Student: A helix lysine sits beside a strand at this site on the DUF6898 domain-containing protein from Hyphomonadaceae, and the binder is a nanobody.

Target: MADRDSIYIEILPVGNALEIVAINSKTGREVRFVAPSSTPEDEIKRLARAKMDYVERKAAEAAKDKDDPPQDGRGGIIV

Starting nanobody: EVQLVESGGGLVQPGRSLTLSCAASGFTVSDYQTGWYRQAPGKQRELVAAIDEDNILYADSVKGRFTISRDNAKNSIYLQMNSLRPEDTALYYCAAQEVDETGRIYWGQGTQVTVSS

Predicted structure:
Amino acid sequence: MADRDSIYIEILPVGNALEIVAINSKTGREVRFVAPSSTPEDEIKRLARAKMDYVERKAAEAAKDKDDPPQDGRGGIIV
Amino acid sequence: EVQLVESGGGLVQPGRSLTLSCAASGFTVSDYQTGWYRQAPGKQRELVAAIDEDNILYADSVKGRFTISRDNAKNSIYLQMNSLRPEDTALYYCAAQEVDETGRIYWGQGTQVTVSS
Repeated sequence: MADRDSIYIEILPVGNALEIVAINSKTGREVRFVAPSSTPEDEIKRLARAKMDYVERKAAEAAKDKDDPPQDGRGGIIV
Repeated sequence: EVQLVESGGGLVQPGRSLTLSCAASGFTVSDYQTGWYRQAPGKQRELVAAIDEDNILYADSVKGRFTISRDNAKNSIYLQMNSLRPEDTALYYCAAQEVDETGRIYWGQGTQVTVSS
């Protein structure tokens, strides 16, 4: 049960390149990037997973910043 | 504001070399997929090379002749073009793509490369 979220990958040929859209099936998050049309499928999958992981990590960092208690005395908790 | 400013284009003879530069401002190049595209008259814009944190990718037509690189300290991207051919003649664009759900692409104004005898 340590499986990562499934990623759907859509590939749109555009000229000599591929526009790749990766979608996290659980969260609906999309990432987009380009690759040469000659890029092997296994490499496309690896690139898509890496891009998704990066974007999800940055989003979690941003959400954590917004959820941090403000410095207005809202929390009387010793930290 | 995001800006990309290309430089280094010019007229060169076949077989010669040229280095294109792209200075970025308003964002950090290492956070984007960045690259070079080109468009010859009457043709569609095509990918030349792309670079991100993990990978460098080249179009087959330039592999072995062109080298993309990134200098994070100068927030800049470069394209070394060796063994230039007349078919490399095009307007070369620097581009940066957000990897998030918007997928927004920022484009420079382009720098002309002309390879002719």

Tutor: That is target K51, which forms a salt bridge with binder D52, numbering sequentially along each chain. All structures and binding changes here are predictions, not measurements.

Student: Is binding enhanced by Q33→M + N55→I + E101→D?

Tutor: No, predicted binding is essentially unaltered, so the start stays. Binder M33 trades a hydrogen bond to target V34's backbone for contact with K51, and binder I55 adds target R46. Binder D101 bonds to target R32 through its backbone while binder V99 stops doing so. Gains and losses may cancel.

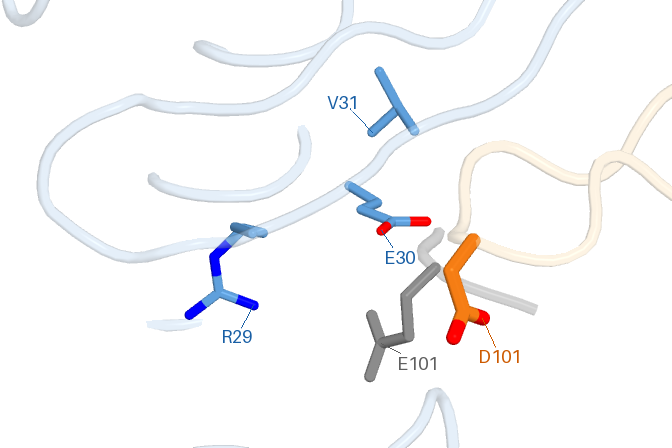
E101→D near target R29, E30 and V31, with the old side chain gray, the new orange and target residues blue. Each close-up shows one of several predicted models, with close polar atoms joined by dashes; the text counts only contacts that most of the models share.

Student: Should D52→E + D100→I + E101→R go into affinity maturation?

Tutor: No; it is predicted to undermine binding, and no reliable pose emerges. Lengthening target K51's partner or placing arginine by target E30 changes the charge pairing, but no single substitution can be blamed.

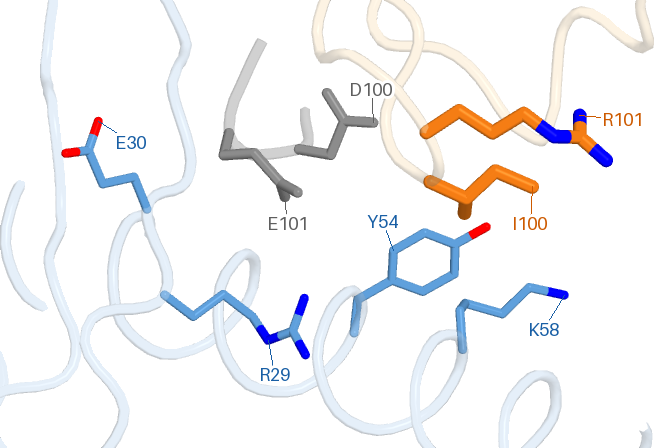
D100→I and E101→R laid onto the earlier pose, near target E30, Y54 and K58.

Student: Is V99→W something I'd regret ordering?

Tutor: Not really; computed binding is about unchanged, and valine stays. In CDR3, tryptophan touches the same target residues, K51 and V55, but loses the backbone hydrogen bond with R32.

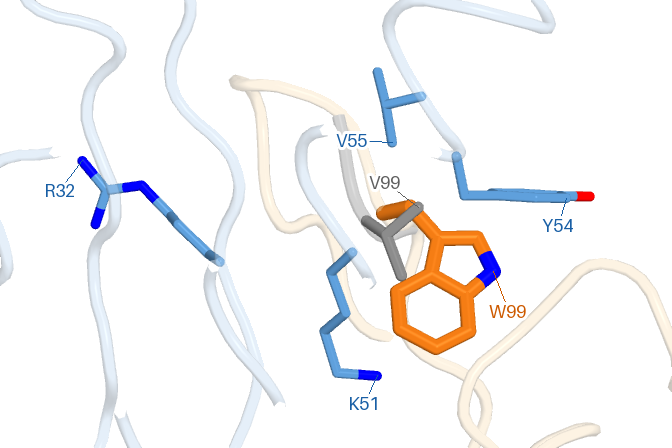
V99→W among target R32, K51, Y54 and V55.

Student: How does L57→W fare against the best design so far?

Tutor: About equally in prediction, so leucine stays. Either side chain rests against target A35, P36 and L47. Binder D54 gains a salt bridge to target K51, perhaps offsetting lost hydrogen bonds to target S38 and R32.

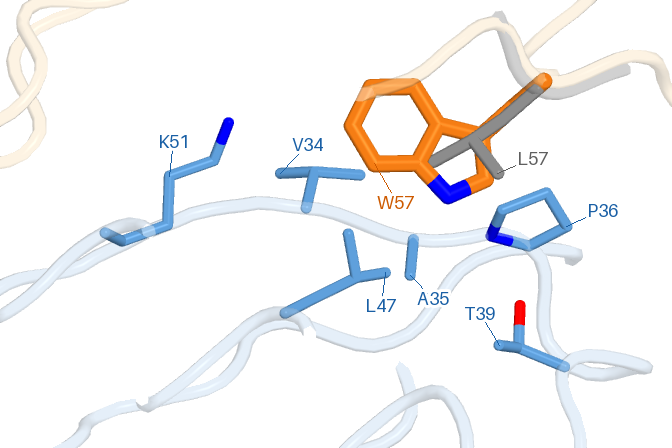
L57→W beside target A35, P36 and L47.

Student: Is D100→Y favourable or unfavourable?

Tutor: Neither; it is modelled as neutral and isn't kept. Aspartate only grazes the target strand, whereas tyrosine reaches target V55, but binder D31 loses its hydrogen bond to target Y54.

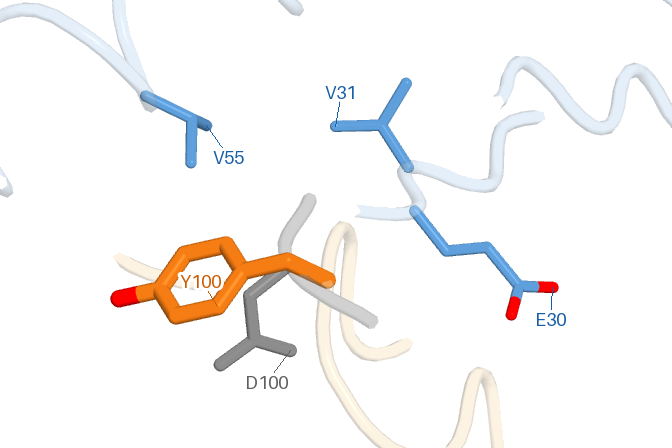
D100→Y near target E30, V31 and V55.

Student: Does T34→M + N55→I + Q97→E enhance binding?

Tutor: Yes, predicted binding is greatly enhanced, making this the best design so far. Binder Q97 hardly reaches the target, whereas E97 lies against target F33 and hydrogen-bonds to V34's backbone. Binder I55 adds target R46 to its contact with target L47, while binder position 34 still makes no lasting contact. Elsewhere, binder Q33 gains a hydrogen bond to target K51, and bonds to target N16 and R32 go. Strand anchoring and a greasier helix contact plausibly help, though this round cannot divide the credit.

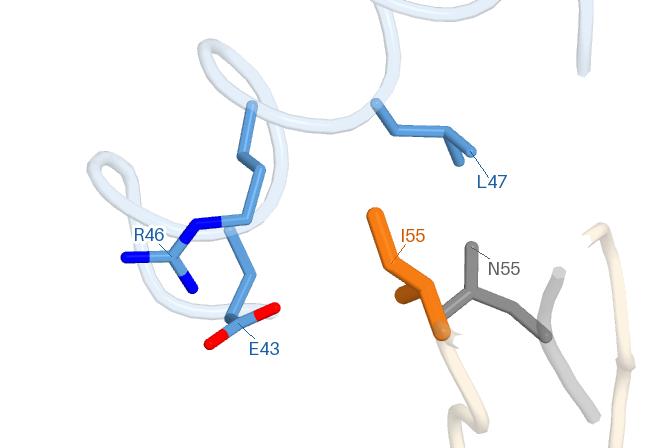
N55→I beside target E43, R46 and L47.

Student: Should E101→D alone go in next?

Tutor: No; it is expected to undermine binding severely. Binder E101 touches target E30 and bonds to R32 through its backbone; with the shorter aspartate, the complex cannot be placed reliably. The first round tolerates it in different company, so context may matter.

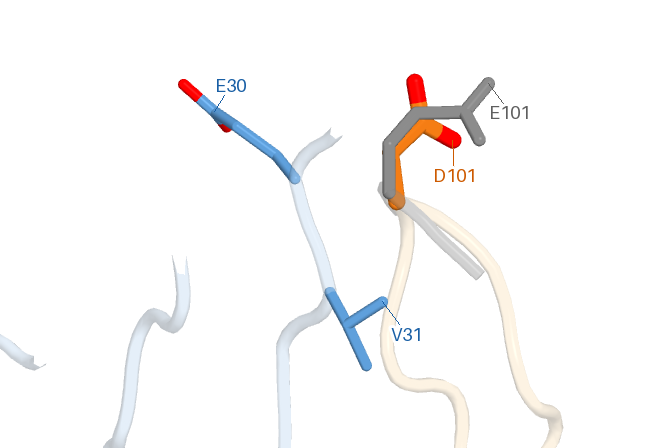
E101→D near target E30 and V31.

Student: Would I regret ordering I55→T?

Tutor: Probably; predicted binding gets much worse, and the pose is uncertain. Isoleucine leans on target R46 and L47, and the smaller, more polar threonine presumably covers that helix surface poorly.

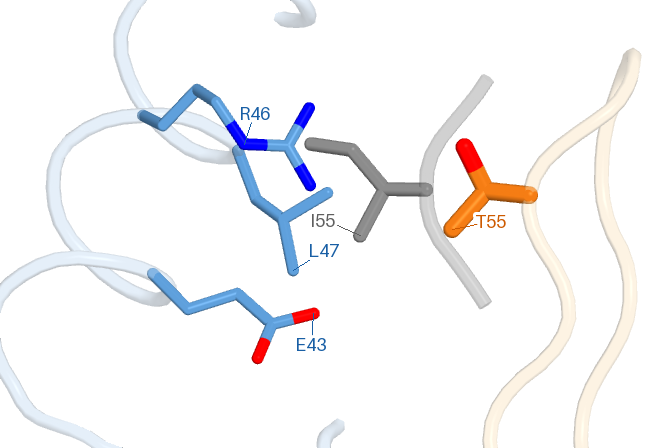
I55→T beside target E43, R46 and L47.

Student: Briefly, how does T102→E fare?

Tutor: Far worse in the models, with no dependable pose. Binder T102 only brushes target R32, so the contacts don't explain the drop.

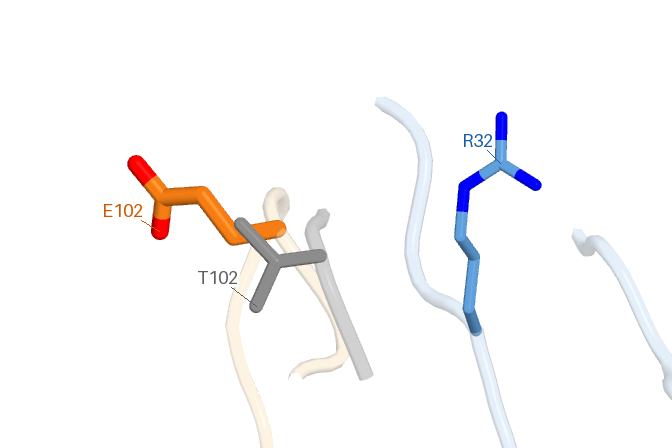
T102→E near target R32.

Student: Is E98→Q + D100→W + T102→D favourable or unfavourable?

Tutor: Strongly unfavourable, by prediction, with the arrangement left unresolved. Binder E98 and T102 merely skim target R32, but binder D100 now pairs backbones with it. Bulky tryptophan might disturb that pairing, though the substitutions aren't separated.

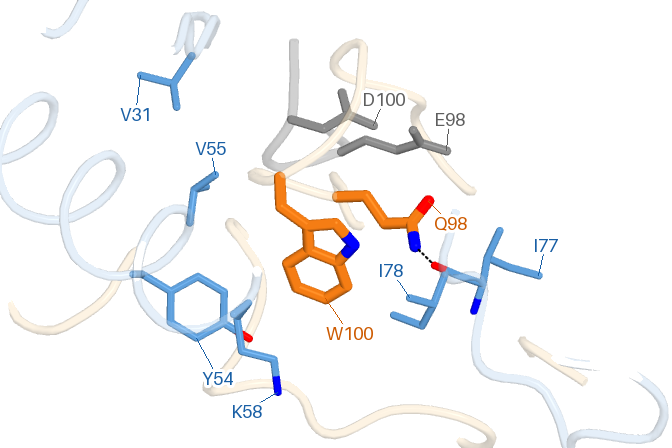
D100→W and E98→Q with target V31, Y54, V55 and K58.

Student: Is binding enhanced by D52→T?

Tutor: Yes, computed binding is enhanced, and T52 is carried forward. Contact with target L47 persists, while the salt bridge to target K51 becomes a hydrogen bond. Threonine may suit this mixed spot, offering a hydroxyl to the lysine without putting a charge beside the leucine.

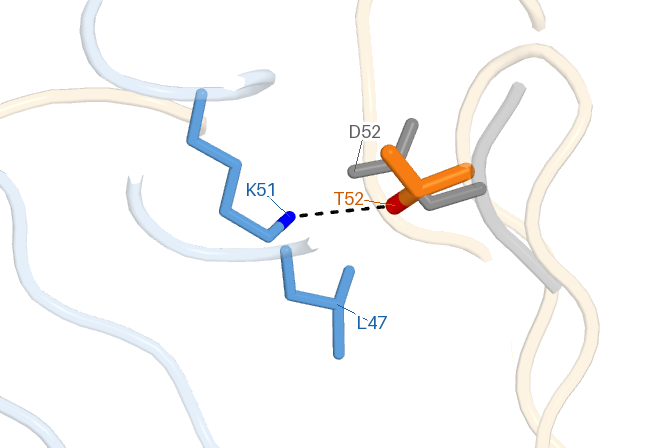
D52→T beside target L47 and K51.

Student: Should I56→T be included?

Tutor: Yes; it is predicted to boost binding and joins the best design so far. Either residue scarcely meets target E43, so the effect may be indirect. Binder L47 regains its backbone hydrogen bond to target N16 and leaves target V34, while binder D60 stops resting on target S38.

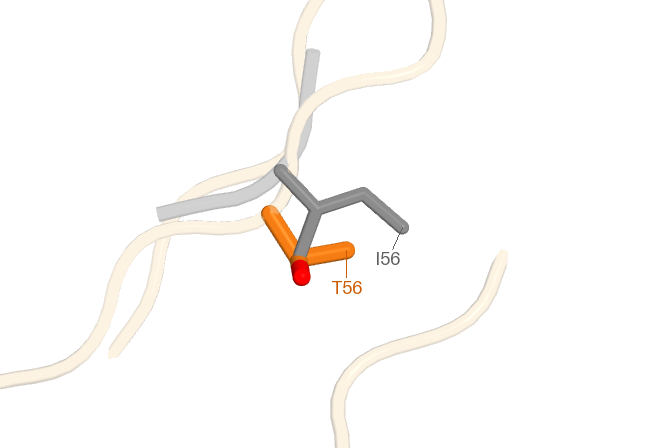
I56→T, with no target residue close enough to draw.

Student: Is E97→L an order I'd regret?

Tutor: Probably; modelled binding gets far worse. Leucine still contacts target F33 and V34, but its side chain cannot hydrogen-bond to V34's backbone. New contacts elsewhere with target A35 and E30 don't compensate, suggesting that this bond matters greatly.

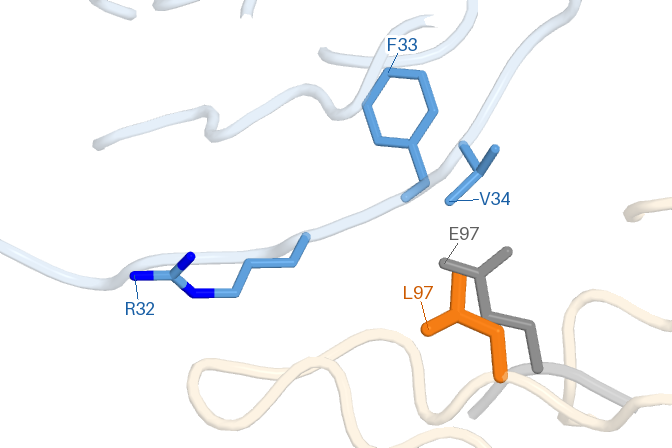
E97→L beside target R32, F33 and V34.

Student: How does Y58→L + E97→M + E101→W compare?

Tutor: It is predicted to fare much worse. Binder position 58 remains peripheral, and binder W101 bonds to target E30's backbone instead of to R32. Binder M97 spreads along target R32 to V34 without glutamate's hydrogen bond, a likely culprit given the previous round. However, binder Q33 and D100 also lose their bonds to target K51 and R32.

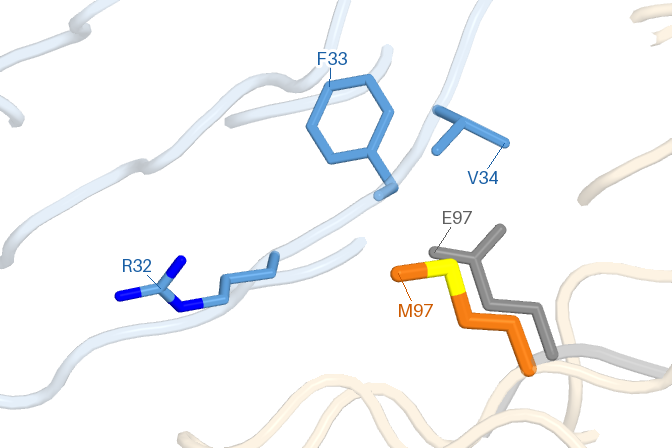
E97→M beside target R32, F33 and V34.

Student: Would you call L57→I favourable or unfavourable?

Tutor: Very unfavourable in prediction, with no trustworthy pose. Leucine nestles against target P36, E43 and L47. Since tryptophan is tolerated on the starting design, branching near the backbone may be the trouble, rather than size.

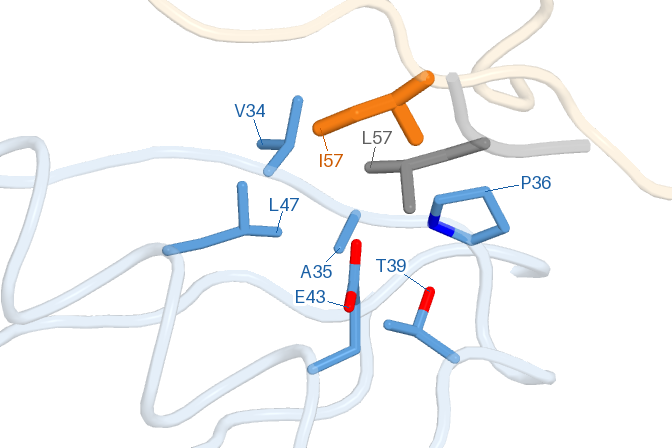
L57→I among target P36, E43 and L47.

Student: Does T52→V + A59→L + E97→M enhance binding?

Tutor: No, expected binding is sharply diminished, and the new contacts are uncertain. Valine and methionine lack the groups that bond to target K51 and V34, while leucine adds bulk near target N16 and P36. Any of these could contribute.

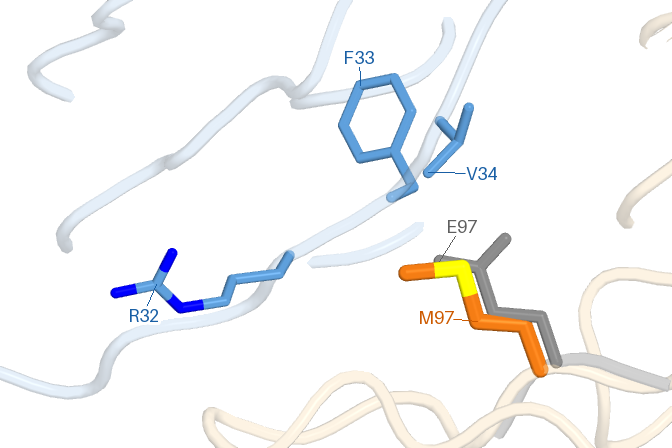
E97→M near target R32, F33 and V34.

Student: Which design is best overall?

Tutor: The one carrying T34→M + D52→T + N55→I + I56→T + Q97→E. It is predicted to bind far better than the start, with a confidently modelled interface.

Final nanobody: EVQLVESGGGLVQPGRSLTLSCAASGFTVSDYQMGWYRQAPGKQRELVAAITEDITLYADSVKGRFTISRDNAKNSIYLQMNSLRPEDTALYYCAAEEVDETGRIYWGQGTQVTVSS

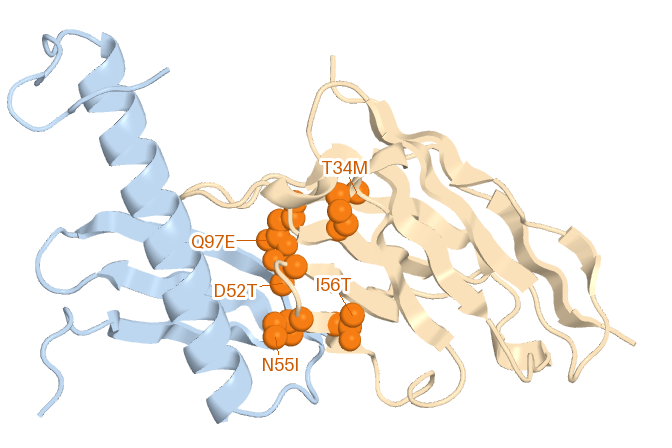
The final complex, with target pale blue, binder pale orange and side chains differing from the start as orange spheres.

Student: So what does this target want from a binder?

Tutor: Along the strand, the predictions favor hydrogen bonds: binder E97 and Q33 to target V34's backbone, and the backbones of binder D100 and E101 to target R32. At the helix, they favor small, polar T52 facing target K51, with hydrophobic I55 and L57 covering target L47. The binder's framework L47 and D60 hold the target loops at N16 and S38, and threonine is preferred at binder 56 despite little contact.

They argue against a purely hydrophobic side chain at binder 97, threonine at 55 and isoleucine at 57, and, once the interface has improved, against shortening E101 or placing glutamate at 102. Extra aromatic bulk at binder 57, 99 or 100 brings no predicted gain.